Q: The target is UPF0235 protein EYM_04550 from Ignicoccus.

Target sequence: MEELVKVCVKPNSAKSEVVGWEGDCLVVRVDAPPERGKANKELIKLLKKYFKAKDIEIVKGATSKVKLIRVVK

Starting antibody Fv, numbered sequentially along each chain: VH: QVQLQQSGAEVKKPGESLKISCEASGYDVTDYWIGWVRQMPGKGLEWMGIIYLGNSVTRYSPPFQGQVTITADRSITTAYLEWSSLKASDTAMYYCARQGRRSFSRGYNPWGQGTLVTVSS VL: DIQMTQSPDSLAVSLGERATINCESSQTLLYSEFDIHFLAWYQQKPGQPPKLLISWADRRRSGVPDRFSGSGSGTSFTLTISSLQAEDVAVYYCQQDASLPRTFGQGTRLEIK

Predicted starting complex, target first:
């Protein structure tokens, strides 16, 4: 089954973690690595674990703190 | 895996009470709403309302407010649709369906198999 | 409340031909932040529960044949079946998911000509 989820990324955090829901947005902290592409890879890895998902895709907002994420379970 | 299993068909008389059920399985019920949809014979789909199993918060479509009661028992992951006094016009197929609580794709998936309620006048 | 109106109420289409079903909402279904529309399409075959075909006005759900497509924006939406198959005979419903209460269109009956 698949769903679309709004995710709000807080950069420059000490560690990567799912914080929780604030309204309709899942708030996620990501450690601020020197490479921005690695930040999105870290986010996908974290969400895959959190949702226990087969696949995670950034559908909208790849370069934005606010993202629309496809979750396939 | 993900299933909504509804209670069996009912044949009732006007004035009788009825409570039909929708048992959810195969997913975390705290991430979803359960909605109820009526389909009268030969007619379209009518949205009746939704319930969140986590805390029993409900919302009704205005024509159904006060006409039916939507409840839940989280311990057995079950939603209910209840009439205190059935009318012949309550004769219909009743579906439950799941909607993501915070999903931006929205839409109802999956649906239960339906419960046919026949109220003979 | 958002009213949903489908057209036509019924249509007959030859096998292999294009079928087009329209849906109009009384208010916009746009979620402007992501430029997406909260409109779903369902297929209901006789004796079966509805099946979700399309979410987000144009996102085909997993397992739905690619001959089904959705389009539209704002208040006007279309379901298209590019090459009608015998198993596509059903009633089709649009549904808005933009606000509560959720509301369905009245349905469009699709038959083989």
């Amino acid at each position: 089954m698949e769903e679309l989820v709004k995710v709000c990324v807080k950069p420059n955090s000490a560690k990567s973690e799912v914080v929780g829901w604030e309204g309709d947005c899942l708030v996620v902290r990501v450690d601020a690595p020197p490479e921005r592409g690695k930040a999105n890879k870290e986010l996908i890895k974290l969400l895959k674990k959190y949702f226990k998902a087969k696949d995670i895709e950034i559908v909208k907002g790849a370069t934005s703190k606010v993202k629309l994420i496809r979750v396939v379970k | 895996q993900v299933q909504l299993q509804q209670s069996g068909a009912e044949v009732k008389k006007p004035g009788e009470s009825l409570k039909i059920s929708c048992e959810a399985s195969g997913y975390d019920v705290t991430d979803y709403w359960i909605g109820w949809v009526r389909q009268m014979p030969g007619k379209g789909l009518e949205w009746m309302g939704i319930i969140y199993l986590g805390n029993s918060v409900t919302r009704y479509s205005p024509p159904f407010q006060g006409q039916v009661t939507i409840t839940a028992d989280r311990s057995i992951t079950t939603a209910y649709l209840e009439w205190s006094s059935l009318k012949a016009s309550d004769t219909a197929m009743y579906y439950c369906a799941r909607q993501g609580r915070r999903s931006f794709s929205r839409g109802y998936n999956p649906w239960g198999q339906g419960t046919l309620v026949t109220v003979s006048s | 409340d958002i009213q949903m109106t489908q057209s036509p109420d019924s249509l007959a289409v030859s096998l292999g031909e294009r079928a087009t079903i329209n849906c109009e909402s009384s208010q916009t279904l746009l979620y402007s932040e992501f430029d997406i529309h909260f409109l779903a399409w369902y297929q209901q075959k006789p004796g079966q529960p509805p099946k979700l075909l399309i979410s987000w006005a144009d996102r085909r759900r997993s397992g739905v044949p690619d001959r089904f497509s959705g389009s539209g924006s704002g208040t006007s939406f279309t379901l298209t079946i590019s090459s009608l198959q015998a198993e596509d005979v059903a009633v089709y419903y649009c549904q808005q998911d933009a606000s509560l209460p959720r509301t369905f269109g009245q349905g469009t009956r699709l038959e083989i000509k």

A: Every structure and binding outcome here is computed; none is measured.

Q: Should heavy-chain S105K count as a gain-of-binding mutation?

A: No, predicted binding falls sharply. In CDR-H3, serine lies against target L4 and hydrogen-bonds to its backbone. The lysine variant has no reliable pose, perhaps because a long, charged side chain cannot fit there.

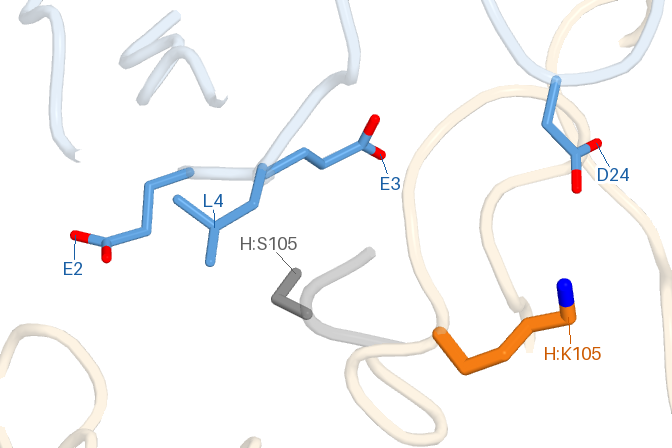
Heavy-chain S105K overlaid on the parent pose near target E3 and L4, with the old side chain gray, the new orange and target residues blue. Only one of the repeated predictions is pictured each time, with dashes for its possible hydrogen bonds; only those that persist from model to model count as bonds in the text.

Q: True or false: light-chain F34M and the parent sequence bind about equally?

A: False; the variant is predicted to bind worse. This CDR-L1 position keeps target K60, V66, K67 and L68 but loses K6. Light-chain I36 gains packing, while light-chain W56 loses target V59 and L68, so the cost may lie in rearranged neighbors.

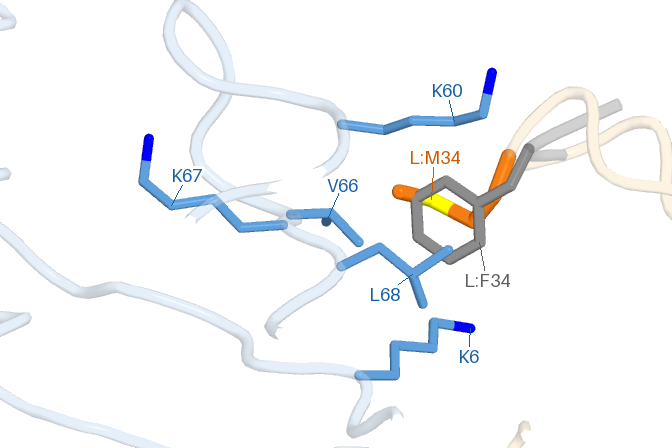
Light-chain F34M with target K6, K60 and V66 to L68.

Q: How would you rate heavy-chain R102Y with light-chain R59L and S62I?

A: Beneficial, the predictions suggest, and this becomes the parent sequence. Arginine 102 touched target W21 and G23; tyrosine packs against target E3, V5, W21 and F51. In CDR-L2, leucine gives up a salt bridge to target E2 but covers L4, V59 and R70, removing a positive charge beside R70. Isoleucine turns a glancing contact into packing on target E2, R70 and V72, plus a backbone hydrogen bond to E2. Better nonpolar coverage plausibly helps, though no mutation can be singled out.

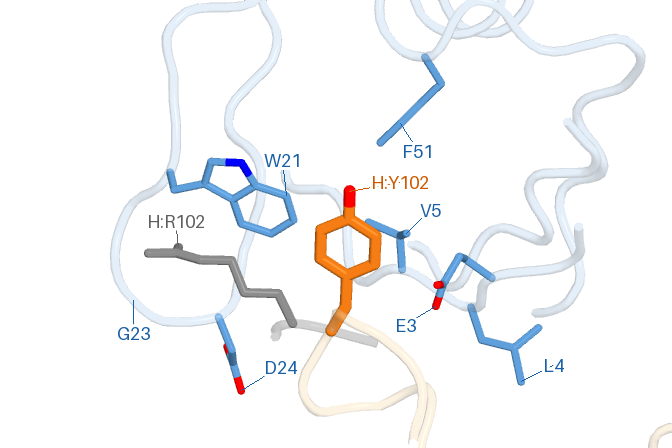
Heavy-chain R102Y with target E3, V5, W21 and F51.

Q: What happens with heavy-chain S105G and N109R plus light-chain F34Y and W56P?

A: Predicted binding decreases. Arginine gains a salt bridge to target E2, but glycine loses serine's hydrogen bonds, tyrosine loses target K67 and L68, and proline only grazes L4 and L68, which tryptophan covered. The lost contacts probably outweigh the new charge pair.

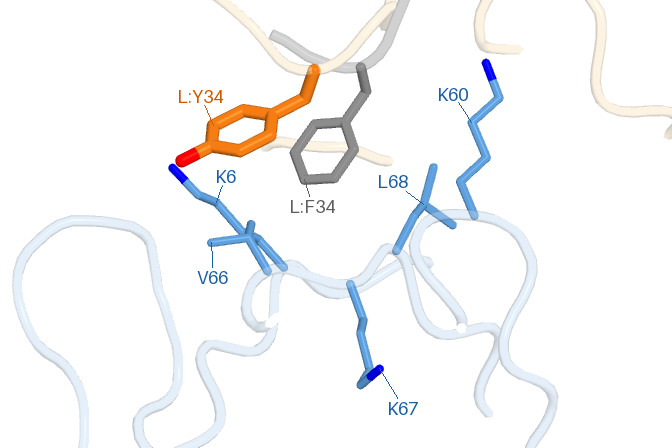
Light-chain F34Y with target K6 and V66 to L68.

Q: Are light-chain I36E, L59Y, R60Y and R61Y together positive, negative or null for affinity?

A: Strongly negative in the prediction, with no dependable pose. Glutamate puts charge where isoleucine touched target K60 and L68. The tyrosines replace a leucine on the nonpolar patch and arginines bonded to target R70 and E2. Crowding and lost charge pairing are both plausible.

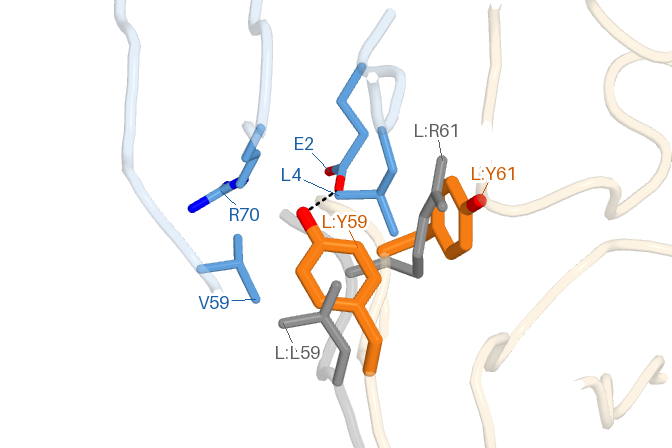
Light-chain L59Y and R61Y with target E2, L4, V59 and R70.

Q: Do heavy-chain Y32R, Y102E and S105L make a gain-of-binding variant?

A: No, computed binding drops steeply and the pose is uncertain. Tyrosine 32 only brushed target E3. Glutamate replaces a well-packed ring beside that same acidic residue, while leucine removes serine's hydrogen bonds and adds bulk. Either could be disruptive.

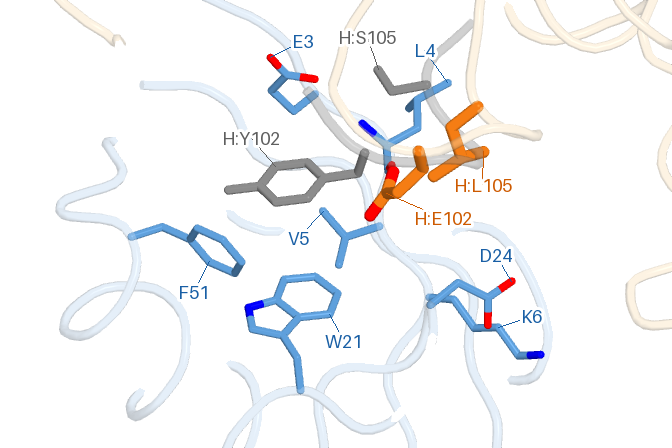
Heavy-chain Y102E and S105L overlaid on the parent pose near target E3, L4 and W21.

Q: True or false: light-chain R61S leaves binding about the same?

A: False; modelled binding is worse. Arginine grips target E2 through packing, a salt bridge and a hydrogen bond to its backbone. Serine hardly reaches it, suggesting that length and charge matter here.

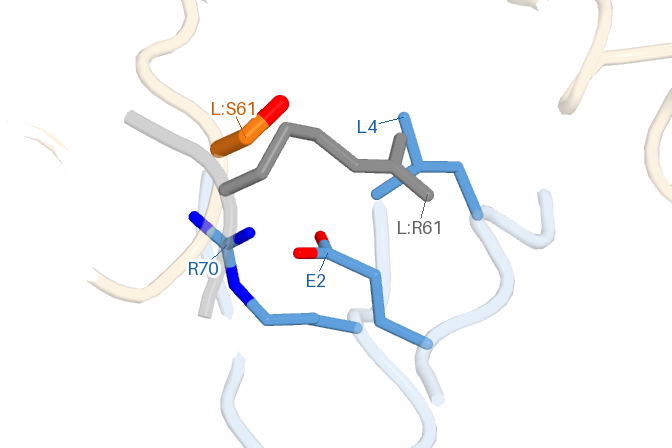
Light-chain R61S with target E2, L4 and R70.

Q: How does heavy-chain S105I rate?

A: Very harmful, by prediction. Isoleucine still touches target L4 but loses the hydrogen bonds to E3 and the L4 backbone. Heavy-chain R98, R101 and Y102 also lose contacts, as though the extra bulk displaces the loop.

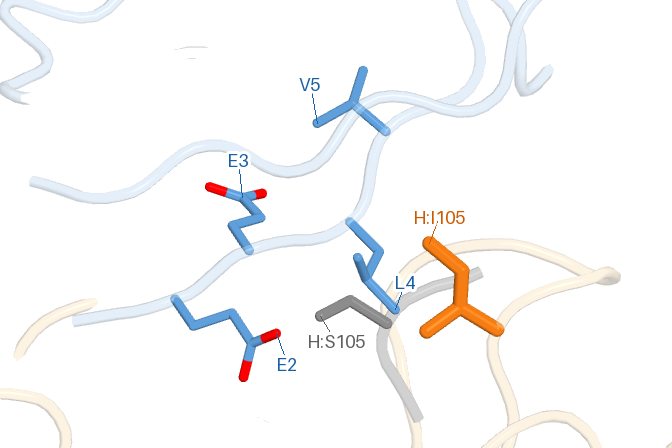
Heavy-chain S105I with target E2 to V5.

Q: Suppose light-chain F34M goes into the current parent sequence. What happens?

A: Predicted binding increases, and the mutation is kept. Methionine again loses target K6 and holds V66, K67 and L68, but now no contacts disappear elsewhere. The contacts alone don't explain a gain; the reversal suggests dependence on the earlier mutations, perhaps those in CDR-L2.

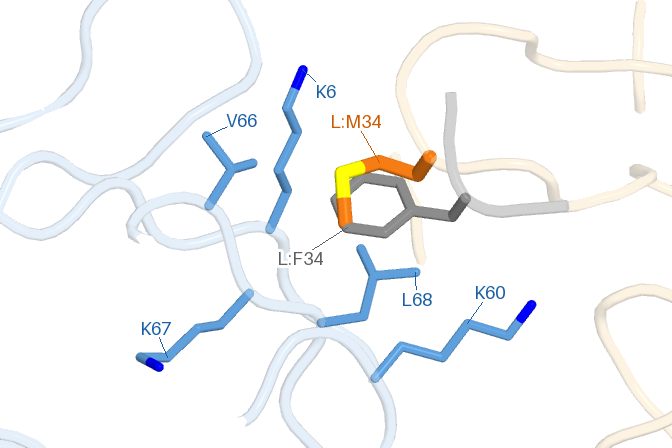
Light-chain F34M with target K6 and V66 to L68.

Q: Is heavy-chain Y32F positive, negative or null?

A: Most likely null for predicted affinity, so the parent sequence stays. A marginal CDR-H1 contact with target E3 disappears, as does heavy-chain R101's backbone hydrogen bond to it. The hydroxyl appears dispensable.

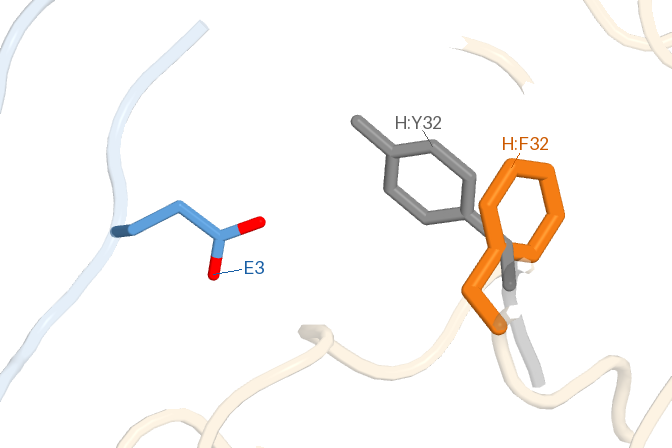
Heavy-chain Y32F with target E3.

Q: Does light-chain Y31D gain binding?

A: No, it is predicted to be neutral and is not kept. Tyrosine's hydrogen bond to target K6 goes, and aspartate forms no lasting contact despite its complementary charge. Light-chain M34 now touches K6, possibly compensating.

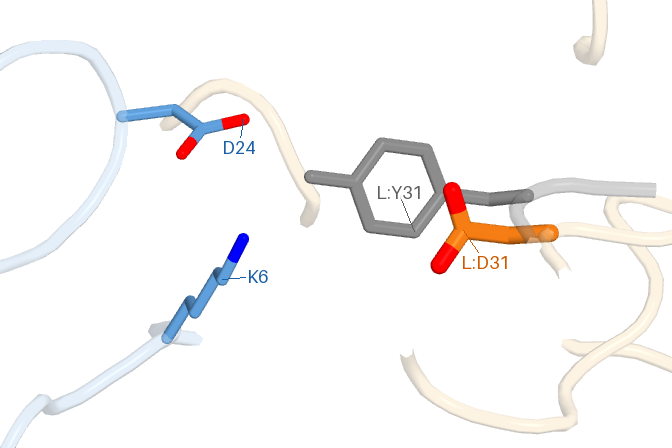
Light-chain Y31D with target K6 and D24.

Q: True or false: heavy-chain G100P and P110S with light-chain S55R and R60N match the parent sequence?

A: False; expected binding is weaker. The heavy-chain positions barely touch the target to begin with. Framework arginine 55 gains packing on target L4 and a salt bridge to E2, but light-chain R61 loses its hydrogen bond to the E2 backbone, and position 60 loses its backbone bond to target R70. The arginines may compete, or the proline changes may reshape CDR-H3.

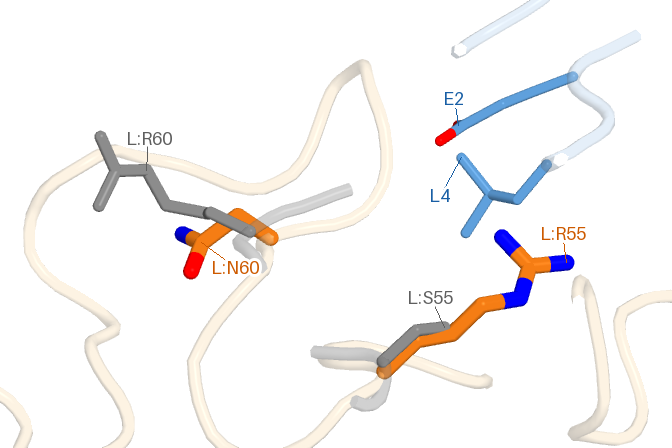
Light-chain S55R and R60N with target E2 and L4.

Q: How would you rate light-chain I36Y?

A: Probably harmful to predicted binding. Tyrosine retains target K60 and L68, and light-chain D58 gains a salt bridge to K60. However, light-chain W56 loses target L4 and V59, and light-chain L59 loses target R70. The larger ring may push CDR-L2 aside.

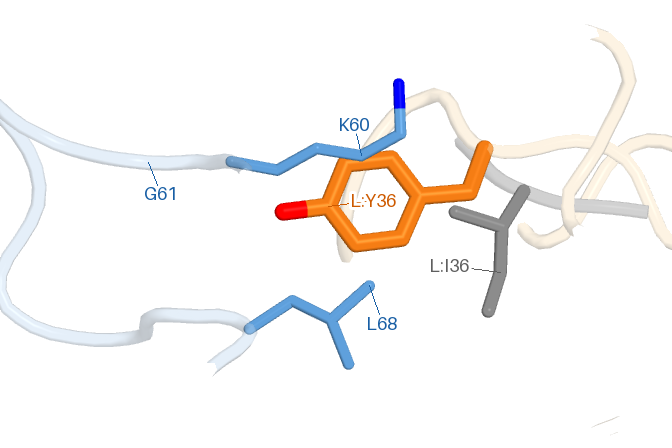
Light-chain I36Y with target K60, G61 and L68.

Q: What follows from heavy-chain W33Y and S103D with light-chain H37Y and D97T?

A: Computed binding increases, giving a new parent sequence. Serine 103 merely grazed target D24; aspartate hydrogen-bonds to the target L4 backbone. Heavy-chain F104 regains its backbone pairing with L4 and packs on target V5, though some contacts with M1 and E3 go. The other mutated positions make no stable target contact before or after. Better strand pairing may explain the gain, but indirect effects remain possible.

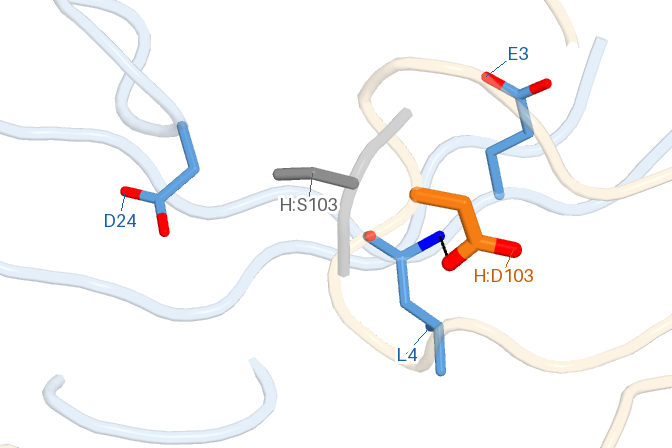
Heavy-chain S103D with target E3, L4 and D24.

Q: Are heavy-chain F104R and S105T with light-chain E33W and R61K positive, negative or null?

A: Heavily negative for predicted affinity. Arginine 104 keeps the backbone pairing and gains a salt bridge to target D24, but loses L68. Threonine, like serine, touches target L4. Tryptophan trades a salt bridge with target K6 for packing on K6, V66 and L68. Lysine keeps the salt bridge to target E2 but loses the bond to its backbone and the L4 contact. The blame cannot be apportioned.

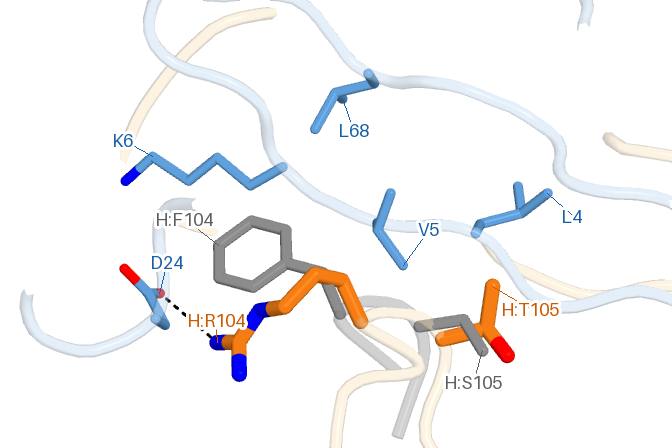
Heavy-chain F104R and S105T with target L4, K6, D24 and L68.

Q: Which design comes out best?

A: The one carrying heavy-chain W33Y, R102Y and S103D and light-chain F34M, H37Y, R59L, S62I and D97T. It is predicted to bind far better than the start, with a confidently modelled interface.

Final sequence: VH: QVQLQQSGAEVKKPGESLKISCEASGYDVTDYYIGWVRQMPGKGLEWMGIIYLGNSVTRYSPPFQGQVTITADRSITTAYLEWSSLKASDTAMYYCARQGRYDFSRGYNPWGQGTLVTVSS VL: DIQMTQSPDSLAVSLGERATINCESSQTLLYSEMDIYFLAWYQQKPGQPPKLLISWADLRRIGVPDRFSGSGSGTSFTLTISSLQAEDVAVYYCQQTASLPRTFGQGTRLEIK

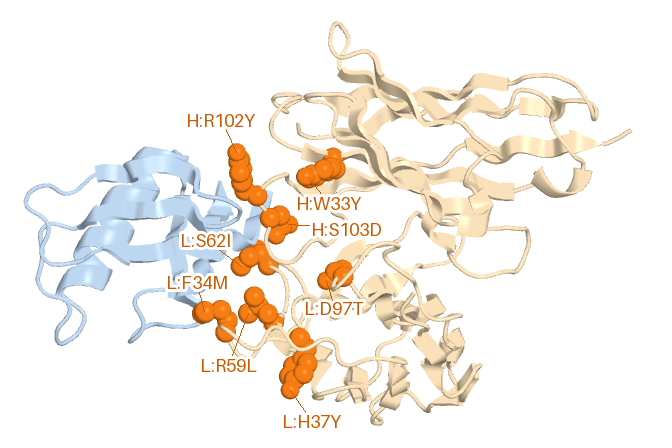
The final complex, target pale blue and binder pale orange, with side chains that differ from the start as orange spheres.

Q: What does this target want from a binder?

A: The predictions favor a CDR-H3 that pairs with the target backbone at L4, through heavy-chain D103 and F104, with aromatic Y102 against target W21 and a small serine at 105. They favor hydrophobic light-chain side chains over target L4, V59, V66 and L68: methionine at 34 in this background, isoleucine at 36, tryptophan at 56 and leucine at 59, with isoleucine 62 alongside. Complementary charges complete the interface: light-chain R61 with target E2, light-chain E33 with target K6, and heavy-chain R98 with target E3. Several of these preferences rest only on contacts or grouped mutations.

The steps with single mutations argue against bulk at heavy-chain 105, tyrosine at light-chain 36 and a short, neutral residue at light-chain 61. Avoid, too, adding salt bridges at the expense of existing packing or backbone hydrogen bonds, a trade that repeatedly accompanies weaker predicted binding.